Walking a minibinder across a DUF2259 domain, one mutation at a time

The target is a DUF2259 domain-containing protein from the bacterium Entomospira; the sequence used may be one domain of it. DUF stands for "domain of unknown function", so the surface itself has to be our guide.

Target sequence: MIKTLFRLWILPLFIVSTSVWAGDVATFVNMGFSNDATIFFFSQYGYDDHKNEVYAQAIFVDIINNDYTSDGLQYHSIPSIPQSGDTLDGAFLELVERLSSMRKHYNINFANKGRIIYASSVMRETARTFFSKTSENLKFRDFQDNRTFDVTLNQQITNPKASTFTIDFVITKADGSQKSYKVGSPAITRSVSHYEIDRIIVSPSGESLIFIISMRMPTKTGTPNVRYMVEAIKIEK

The binder is a minibinder of 76 residues, built from helices joined by loops.

Starting design: MTIEEFIERVKNAKDFQELFDIRNEIIEFVKEKIKEDDDEDLKEILKALRQVKGPNFPFEQPRENILLLLESLAKI

Co-folded model of the target and the binder:
């Protein structure tokens, strides 16, 4: 009787001691556009299990050049081993506090979020990720501006240490006129096993698109990290 | 600054912020070259340099991308 009760106490103790984060998926934060819609500001944050750090990255995007501004890459991290139930936003909150003068310099208005015209369904894509798609086509309509989008993501992911992607898209206006665009580059390799278009945002002026791209990045433990990048492009309104 | 000096600095960059700062210097160098000679290969290299803006991990990948673009630049 007593030995059996002691063993039962030991079993629960071993089970309770595990602290596992369900994947290291960055939290993406749309932090707004500049008032003239030429700068997009975003952040992402999460946990880096390679360095045992809670991290945040904040980026000012030069939309016209599809680049960062010259001082636009901002990074902060805090050494940490998170426990179950801990928030991962500590580095992000500190970083945002430090950037208030840069936000004012770039005339960022956090209320200027743009308008989402496409968002991925994560549940359907996770069920299909085991087959590593190399081409994906999205067709949708922006009812507010009465435009249709035909978007093709192509990726070369056979070598996940040196993978590439491109996005080709066609916008058809209400009058039937069409124009073709491209973002991404086959010349730029990354350590990414799978690319996905997470969201597409129309800028507040209606003259630009932001593609938010999720990247599955291999880890030694087998569960990939998810990180975000953006591609920006000016379009005909 | 010479292309060979840029290559040495990129090889010795310690983190992505340092690499990003060197990339920005290379971009200004290429922009000045384009003013001198309106060359389409220079414009393509400029566009590719601006695409070296992905995540910080792993750091070696953006370094390799820049080194390949510098090699292309040296052939012009």
């Amino acid at each position: 009787m007593i030995k059996t009760l002691f063993r039962l106490w030991i079993l629960p103790l071993f089970i309770v001691s595990t602290s596992v984060w369900a994947g290291d998926v960055a939290t993406f934060v749309n932090m707004g556009f500049s008032n003239d819609a030429t700068i997009f500001f975003f952040s992402q944050y999460g946990y880096d299990d390679h360095k045992n750090e809670v991290y945040a990255q904040a980026i000012f995007v030069d939309i016209i050049n599809n680049d960062y501004t010259s001082d636009g890459l901002q990074y902060h991290s805090i050494p940490s081993i998170p426990q179950s139930g801990d928030t991962l936003d500590g580095a992000f909150l500190e970083l945002v506090e430090r950037l208030s003068s840069m936000r004012k310099h770039y005339n960022i208005n956090f209320a200027n979020k743009g308008r989402i015209i496409y968002a991925s369904s994560v549940m359907r894509e996770t069920a299909r990720t085991f087959f590593s798609k190399t081409s994906e086509n999205l067709k949708f309509r922006d009812f507010q501006d009465n435009r249709t989008f035909d978007v093709t993501l192509n990726q070369q992911i056979t070598n996940p240490k040196a993978s590439t992607f491109t996005i080709d898209f066609v916008i058809t206006k209400a009058d039937g006129s069409q124009k073709s665009y491209k973002v991404g580059s086959p010349a730029i390799t990354r350590s990414v096993s799978h690319y996905e278009i997470d969201r597409i945002i129309v800028s507040p002026s209606g003259e630009s698109l932001i593609f938010i791209i999720s990247m599955r990045m291999p880890t030694k433990t087998g569960t990939p990290n998810v990180r975000y990048m953006v591609e920006a492009i000016k379009i005909e309104k | 600054m010479t292309i060979e000096e840029f290559i040495e600095r990129v090889k010795n960059a310690k983190d992505f912020q340092e690499l990003f700062d060197i990339r920005n210097e290379i971009i200004e160098f290429v922009k000045e070259k384009i003013k001198e000679d309106d060359d389409e290969d220079l414009k393509e290299i400029l566009k590719a340099l601006r695409q070296v803006k992905g995540p910080n991990f792993p750091f070696e990948q953006p370094r390799e991308n820049i080194l390949l673009l510098l090699e292309s630049l040296a052939k012009i």

Every structure and every binding outcome described here comes from computer prediction, not from measurement.

The site on the target is mostly strand, edged by loops. It mixes greasy residues (I59, L73, M215, M217, and I188 in a loop) with aromatic ones (Y68, Y75) and charged ones (acidic D67 and E231, basic K51, R190 and R227). The starting binder meets it with three stretches. Helix 2 lays F16 and F20 against target L73 and pairs R23 with target D67. The end of helix 3 and the loop after it bring R50, Q51, K53 and P55. Helix 4 adds Q61 and N65, which hydrogen-bond near target T189. Below, each candidate is compared with the incumbent, the best design at that point. F57Q means that binder residue F57 becomes Q.

The first candidate carries F57Q, in the loop before helix 4. F57 makes only slight contact with target K51 and M217. The mutation is predicted to be advantageous, and the candidate becomes the incumbent. Q57 now rests against target R190. A polar side chain probably suits this charged neighbor better than an aromatic ring does.

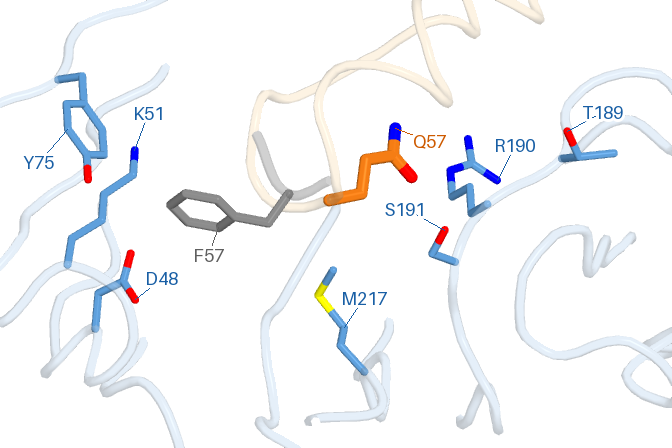
Binder mutation F57Q, with the old side chain gray, the new one orange and target residues such as K51, R190 and M217 blue. In every panel, a dashed line is a polar contact in that particular model; the text counts only contacts that most of the models share.

Next comes Q51F, at the end of helix 3. Q51 lies against target I188, while its backbone hydrogen-bonds to target R190. Predicted affinity falls, and the incumbent stays. F51 keeps the backbone bond and reaches more of the target, touching G184, S185 and I188, yet K53 loses its bond to the backbone of target V230. The larger ring may fit poorly here, so more contact is not always better.

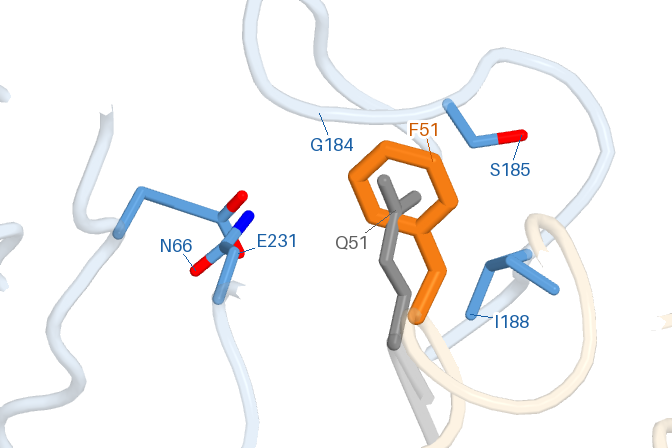
Binder mutation Q51F beside target G184, S185 and I188.

R50M alters a neighbor on helix 3. R50 sits against target N65 and D67. This candidate ranks far lower and is dropped. M50 still touches D67 but no longer N65, and K53 loses its salt bridge with target E231. Methionine has no charge to offer acidic D67, which likely explains part of the drop.

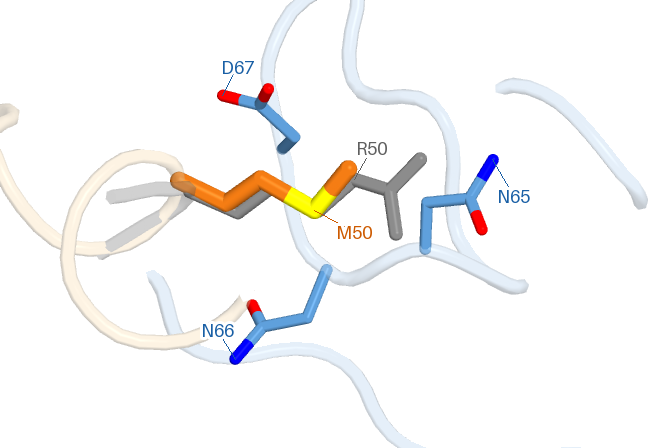
Binder mutation R50M near target N65, N66 and D67.

N65H falls on helix 4, where the side chain of N65 hydrogen-bonds to target T189, including its backbone, and touches I188. The mutation is expected to reduce affinity severely, so the incumbent stands. The model does not place H65 reliably, so no new contacts can be read. The larger ring may simply not replace asparagine's compact polar group.

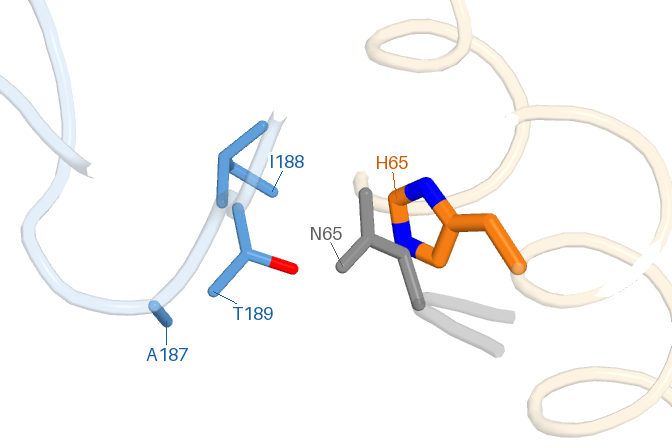
Binder mutation N65H near target A187, I188 and T189.

The next candidate combines F20Y, R23Q, N65V and L69F. In the incumbent, F20 covers target Y68 and L73, R23 forms a salt bridge with D67, N65 bonds to T189, and L69 grazes I188. Together the four changes are predicted to be highly damaging, and none is kept. None of the new side chains is placed with confidence. R23Q removes a charge and N65V removes hydrogen bonding, either of which could hurt, but this candidate cannot divide the blame.

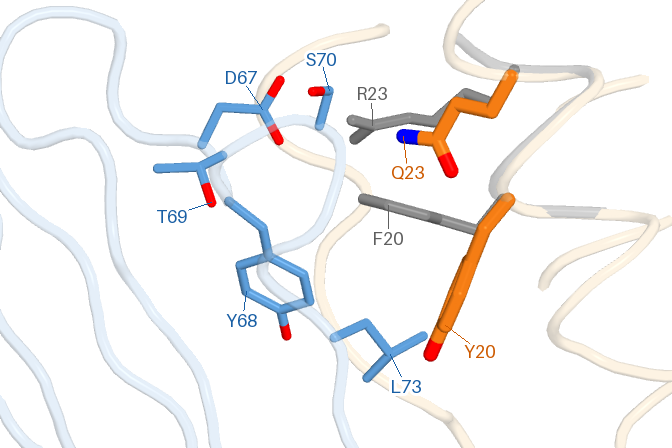
Binder mutations F20Y and R23Q, laid onto the earlier design's pose, near target D67, Y68, S70 and L73.

F20L changes that helix 2 position alone, trading the ring over target Y68 and L73 for a smaller greasy side chain. It is predicted to be tolerated, with a ranking about level with the incumbent, which remains in place. L20 holds no lasting contact with the target, although N56 picks up M217. Staying nonpolar may be enough here, but the contacts do not really explain the even result.

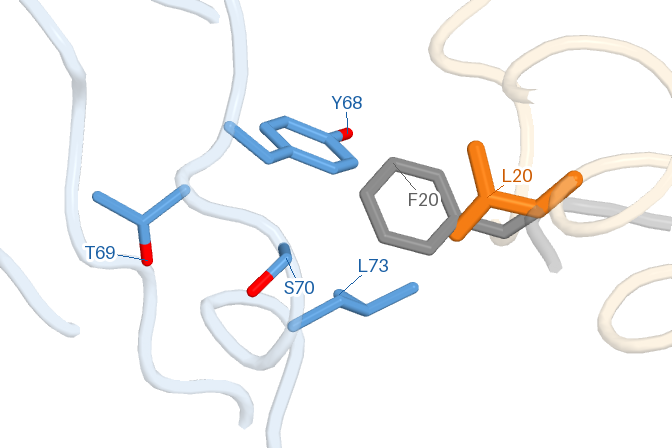
Binder mutation F20L near target Y68, S70 and L73.

Q51S returns to the end of helix 3, where Q51 touches target I188 through its side chain and R190 through its backbone. This time predicted affinity rises, and S51 enters the incumbent. The backbone bond to R190 survives while the side-chain contact with I188 disappears. Set beside Q51F, this suggests that a small residue fits best at this spot.

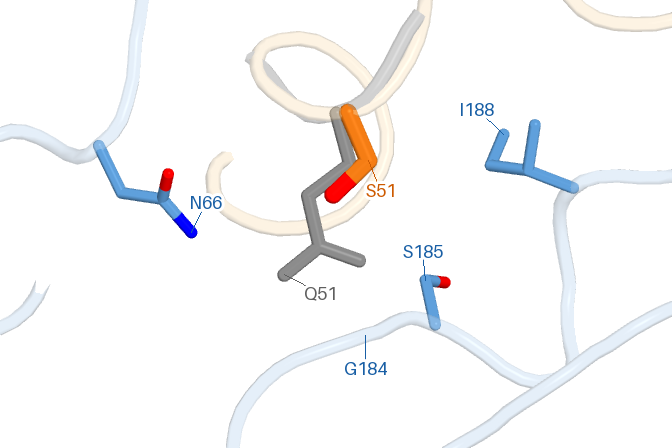
Binder mutation Q51S near target G184, S185 and I188.

K53N shortens a busy loop residue. K53 hydrogen-bonds to target N66 and to the backbone of V230, lies against Y68, and forms a salt bridge with E231. The candidate ranks far lower and is set aside. N53 has no reliable placement. Asparagine is shorter and uncharged, so it probably cannot do the work of lysine.

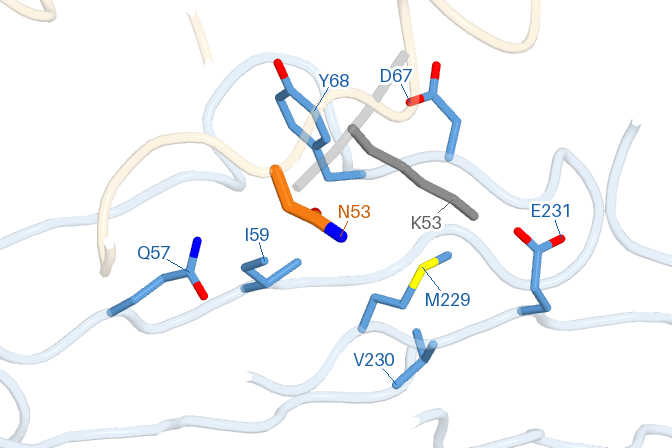
Binder mutation K53N near target Y68, V230 and E231.

N56F puts an aromatic ring in the same loop, where N56 has no lasting contact with the target. It is expected to enhance affinity, and F56 joins the incumbent. The ring settles against target I188 and R190, and the backbones of K53 and Q57 gain bonds to R190 and S191. A large nonpolar side chain likely uses greasy surface that asparagine left open.

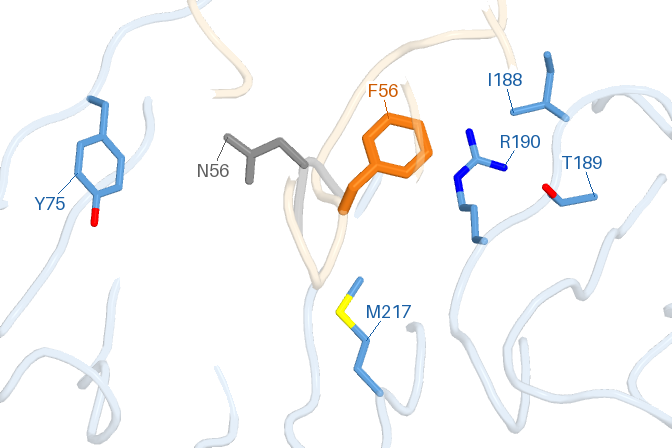
Binder mutation N56F near target I188, R190 and M217.

Q17F turns to helix 2, where Q17 lies against target L73. The ranking barely moves, so the incumbent is unchanged. F17 touches both L73 and Y75, but K53 loses its backbone bond to R190. The gain in aromatic contact may be offset by that loss.

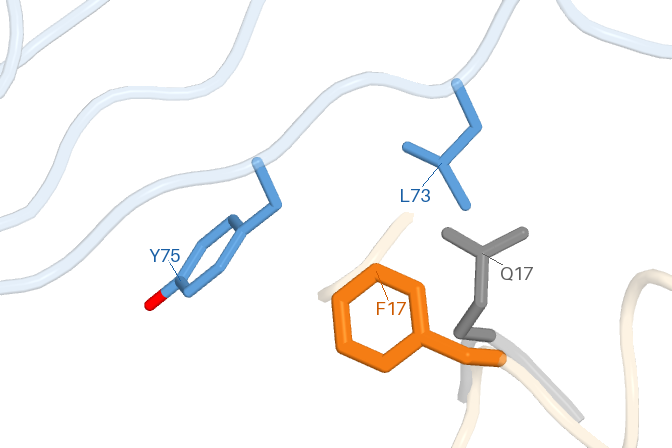
Binder mutation Q17F near target L73 and Y75.

P55S affects the loop proline that covers target M215 and R227. Here the candidate ranks lower, and P55 stays. S55 makes only faint contact with Q57, Y68 and M215. F56 shifts toward Q44, Y55 and Q57 of the target, away from I188, and the backbone bond from G54 to Y68 is lost. Serine is smaller and more polar, so it probably covers this greasy patch less well.

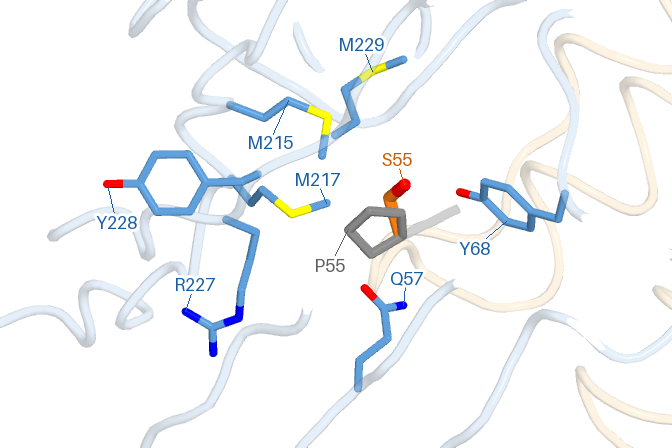
Binder mutation P55S near target Y68, M215 and R227.

F16K replaces the helix 2 phenylalanine that rests on target L73 with a charged lysine. Predicted affinity falls, and the mutation is not carried forward. K16 ends up close to target K51, and P55 lets go of M215 and R227. Two positive charges near each other, along with the lost greasy contact, are a plausible cause.

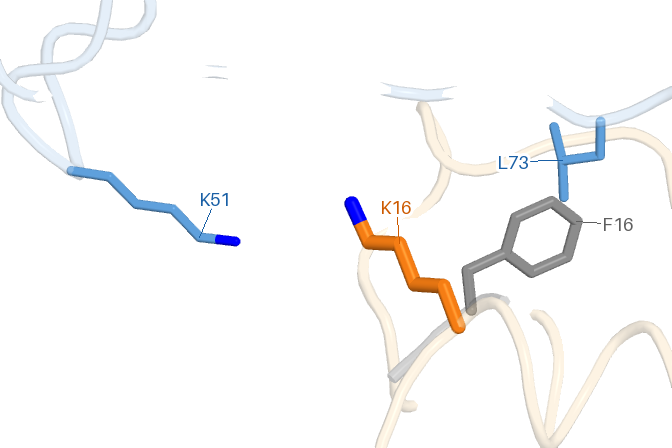
Binder mutation F16K near target K51 and L73.

Another combination follows: R9K, Q17F, R23K and K53R. R9 has no lasting contact with the target, Q17 touches L73, R23 pairs with D67, and K53 bonds to N66, V230 and E231. As a set they are predicted to be advantageous, and all four enter the incumbent. K23 keeps the salt bridge with D67. R53 keeps its bonds to N66 and to the backbone of V230 and reaches M229, though its salt bridge with E231 is gone. F17 touches L73 and Y75. Q17F alone made little difference, but the other three were never separated, so the source of the gain stays open.

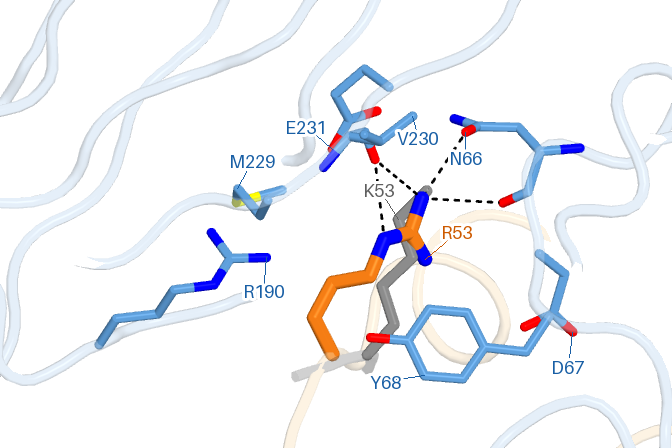
Binder mutation K53R near target N66, Y68, M229 and E231.

F16Y keeps a ring over target L73 and adds a hydroxyl. The candidate comes out roughly even with the incumbent, which holds its place. Y16 touches Y75 as well as L73, while F20 loses S70. The two rings are similar in size and shape, which fits the flat result.

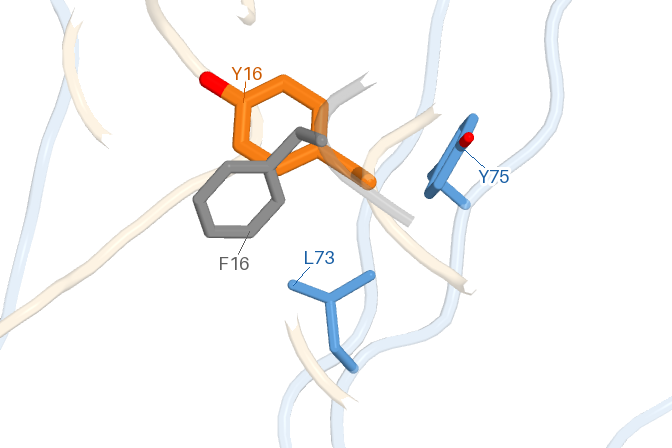
Binder mutation F16Y near target L73 and Y75.

R53L tries a greasy side chain where R53 bonds to target N66 and the backbone of V230 and covers Y68 and M229. It is predicted to be severely damaging and is rejected. L53 retains only a backbone bond to Y68, and N24 loses its bond to the backbone of S70. Leucine cannot hydrogen-bond through its side chain, so the polar contacts go unreplaced.

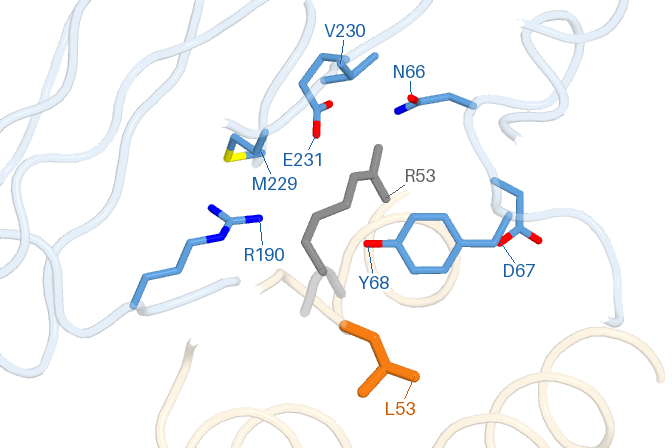
Binder mutation R53L near target N66, Y68, M229 and V230.

L69E is the last mutation, on helix 4, where L69 lightly touches target A187 and I188. This one ranks lower, leaving the incumbent as it was. E69 finds no lasting contact, and the G54 backbone bond moves from Y68 to R190. An acidic side chain is a poor match for two nonpolar neighbors.

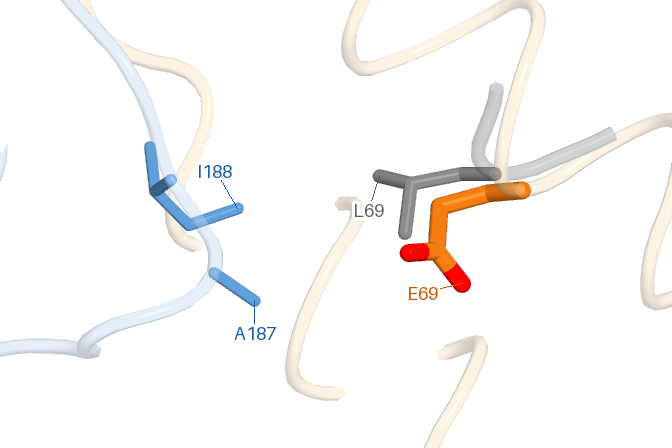
Binder mutation L69E near target A187 and I188.

The overall best is therefore the incumbent that took in R9K, Q17F, R23K and K53R on top of F57Q, Q51S and N56F. It is predicted to rank far above the starting design.

Final design: MTIEEFIEKVKNAKDFFELFDIKNEIIEFVKEKIKEDDDEDLKEILKALRSVRGPFQPFEQPRENILLLLESLAKI

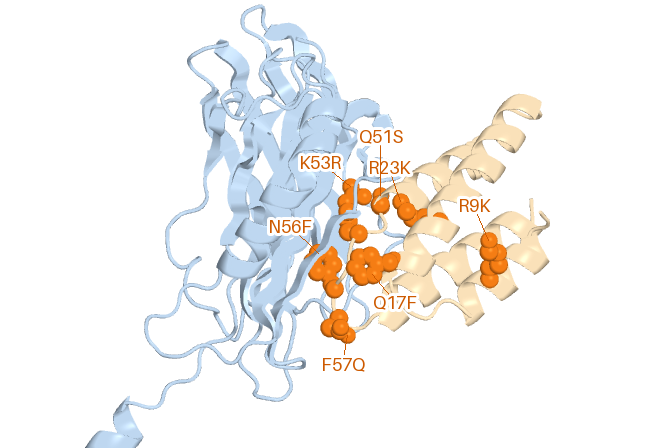
The whole final complex, with the target pale blue, the binder pale orange and the side chains that differ from the start shown as orange spheres.

What does this target want from a binder? On helix 2, the predictions favor an aromatic residue at position 16 over target L73: phenylalanine and tyrosine do about equally well, and lysine does worse. Position 20 accepts leucine as readily as phenylalanine, and position 17 gains little from a ring on its own. Position 23 faces acidic D67, and both arginine and lysine pair with it; glutamine appeared only in a failed combination, so its cost is likely but unproven.

The loop after helix 3 and the residues just before it matter most. Position 50 should stay arginine rather than methionine. Position 51 favors a small side chain. Position 53 wants a long, positively charged one that can hydrogen-bond, since asparagine and leucine both fail badly. Proline at 55 beats serine, and an aromatic at 56 beats asparagine; in the final model F56 lies against M215, M217 and R227. At 57, glutamine is preferred to phenylalanine.

On helix 4, asparagine at 65 looks hard to replace, and leucine at 69 is better than glutamate. Q61, which bonds to T189 and S191, was never changed, so its worth is untried. The main things to avoid are positive charge near K51, lost charge near D67, and bulk at position 51.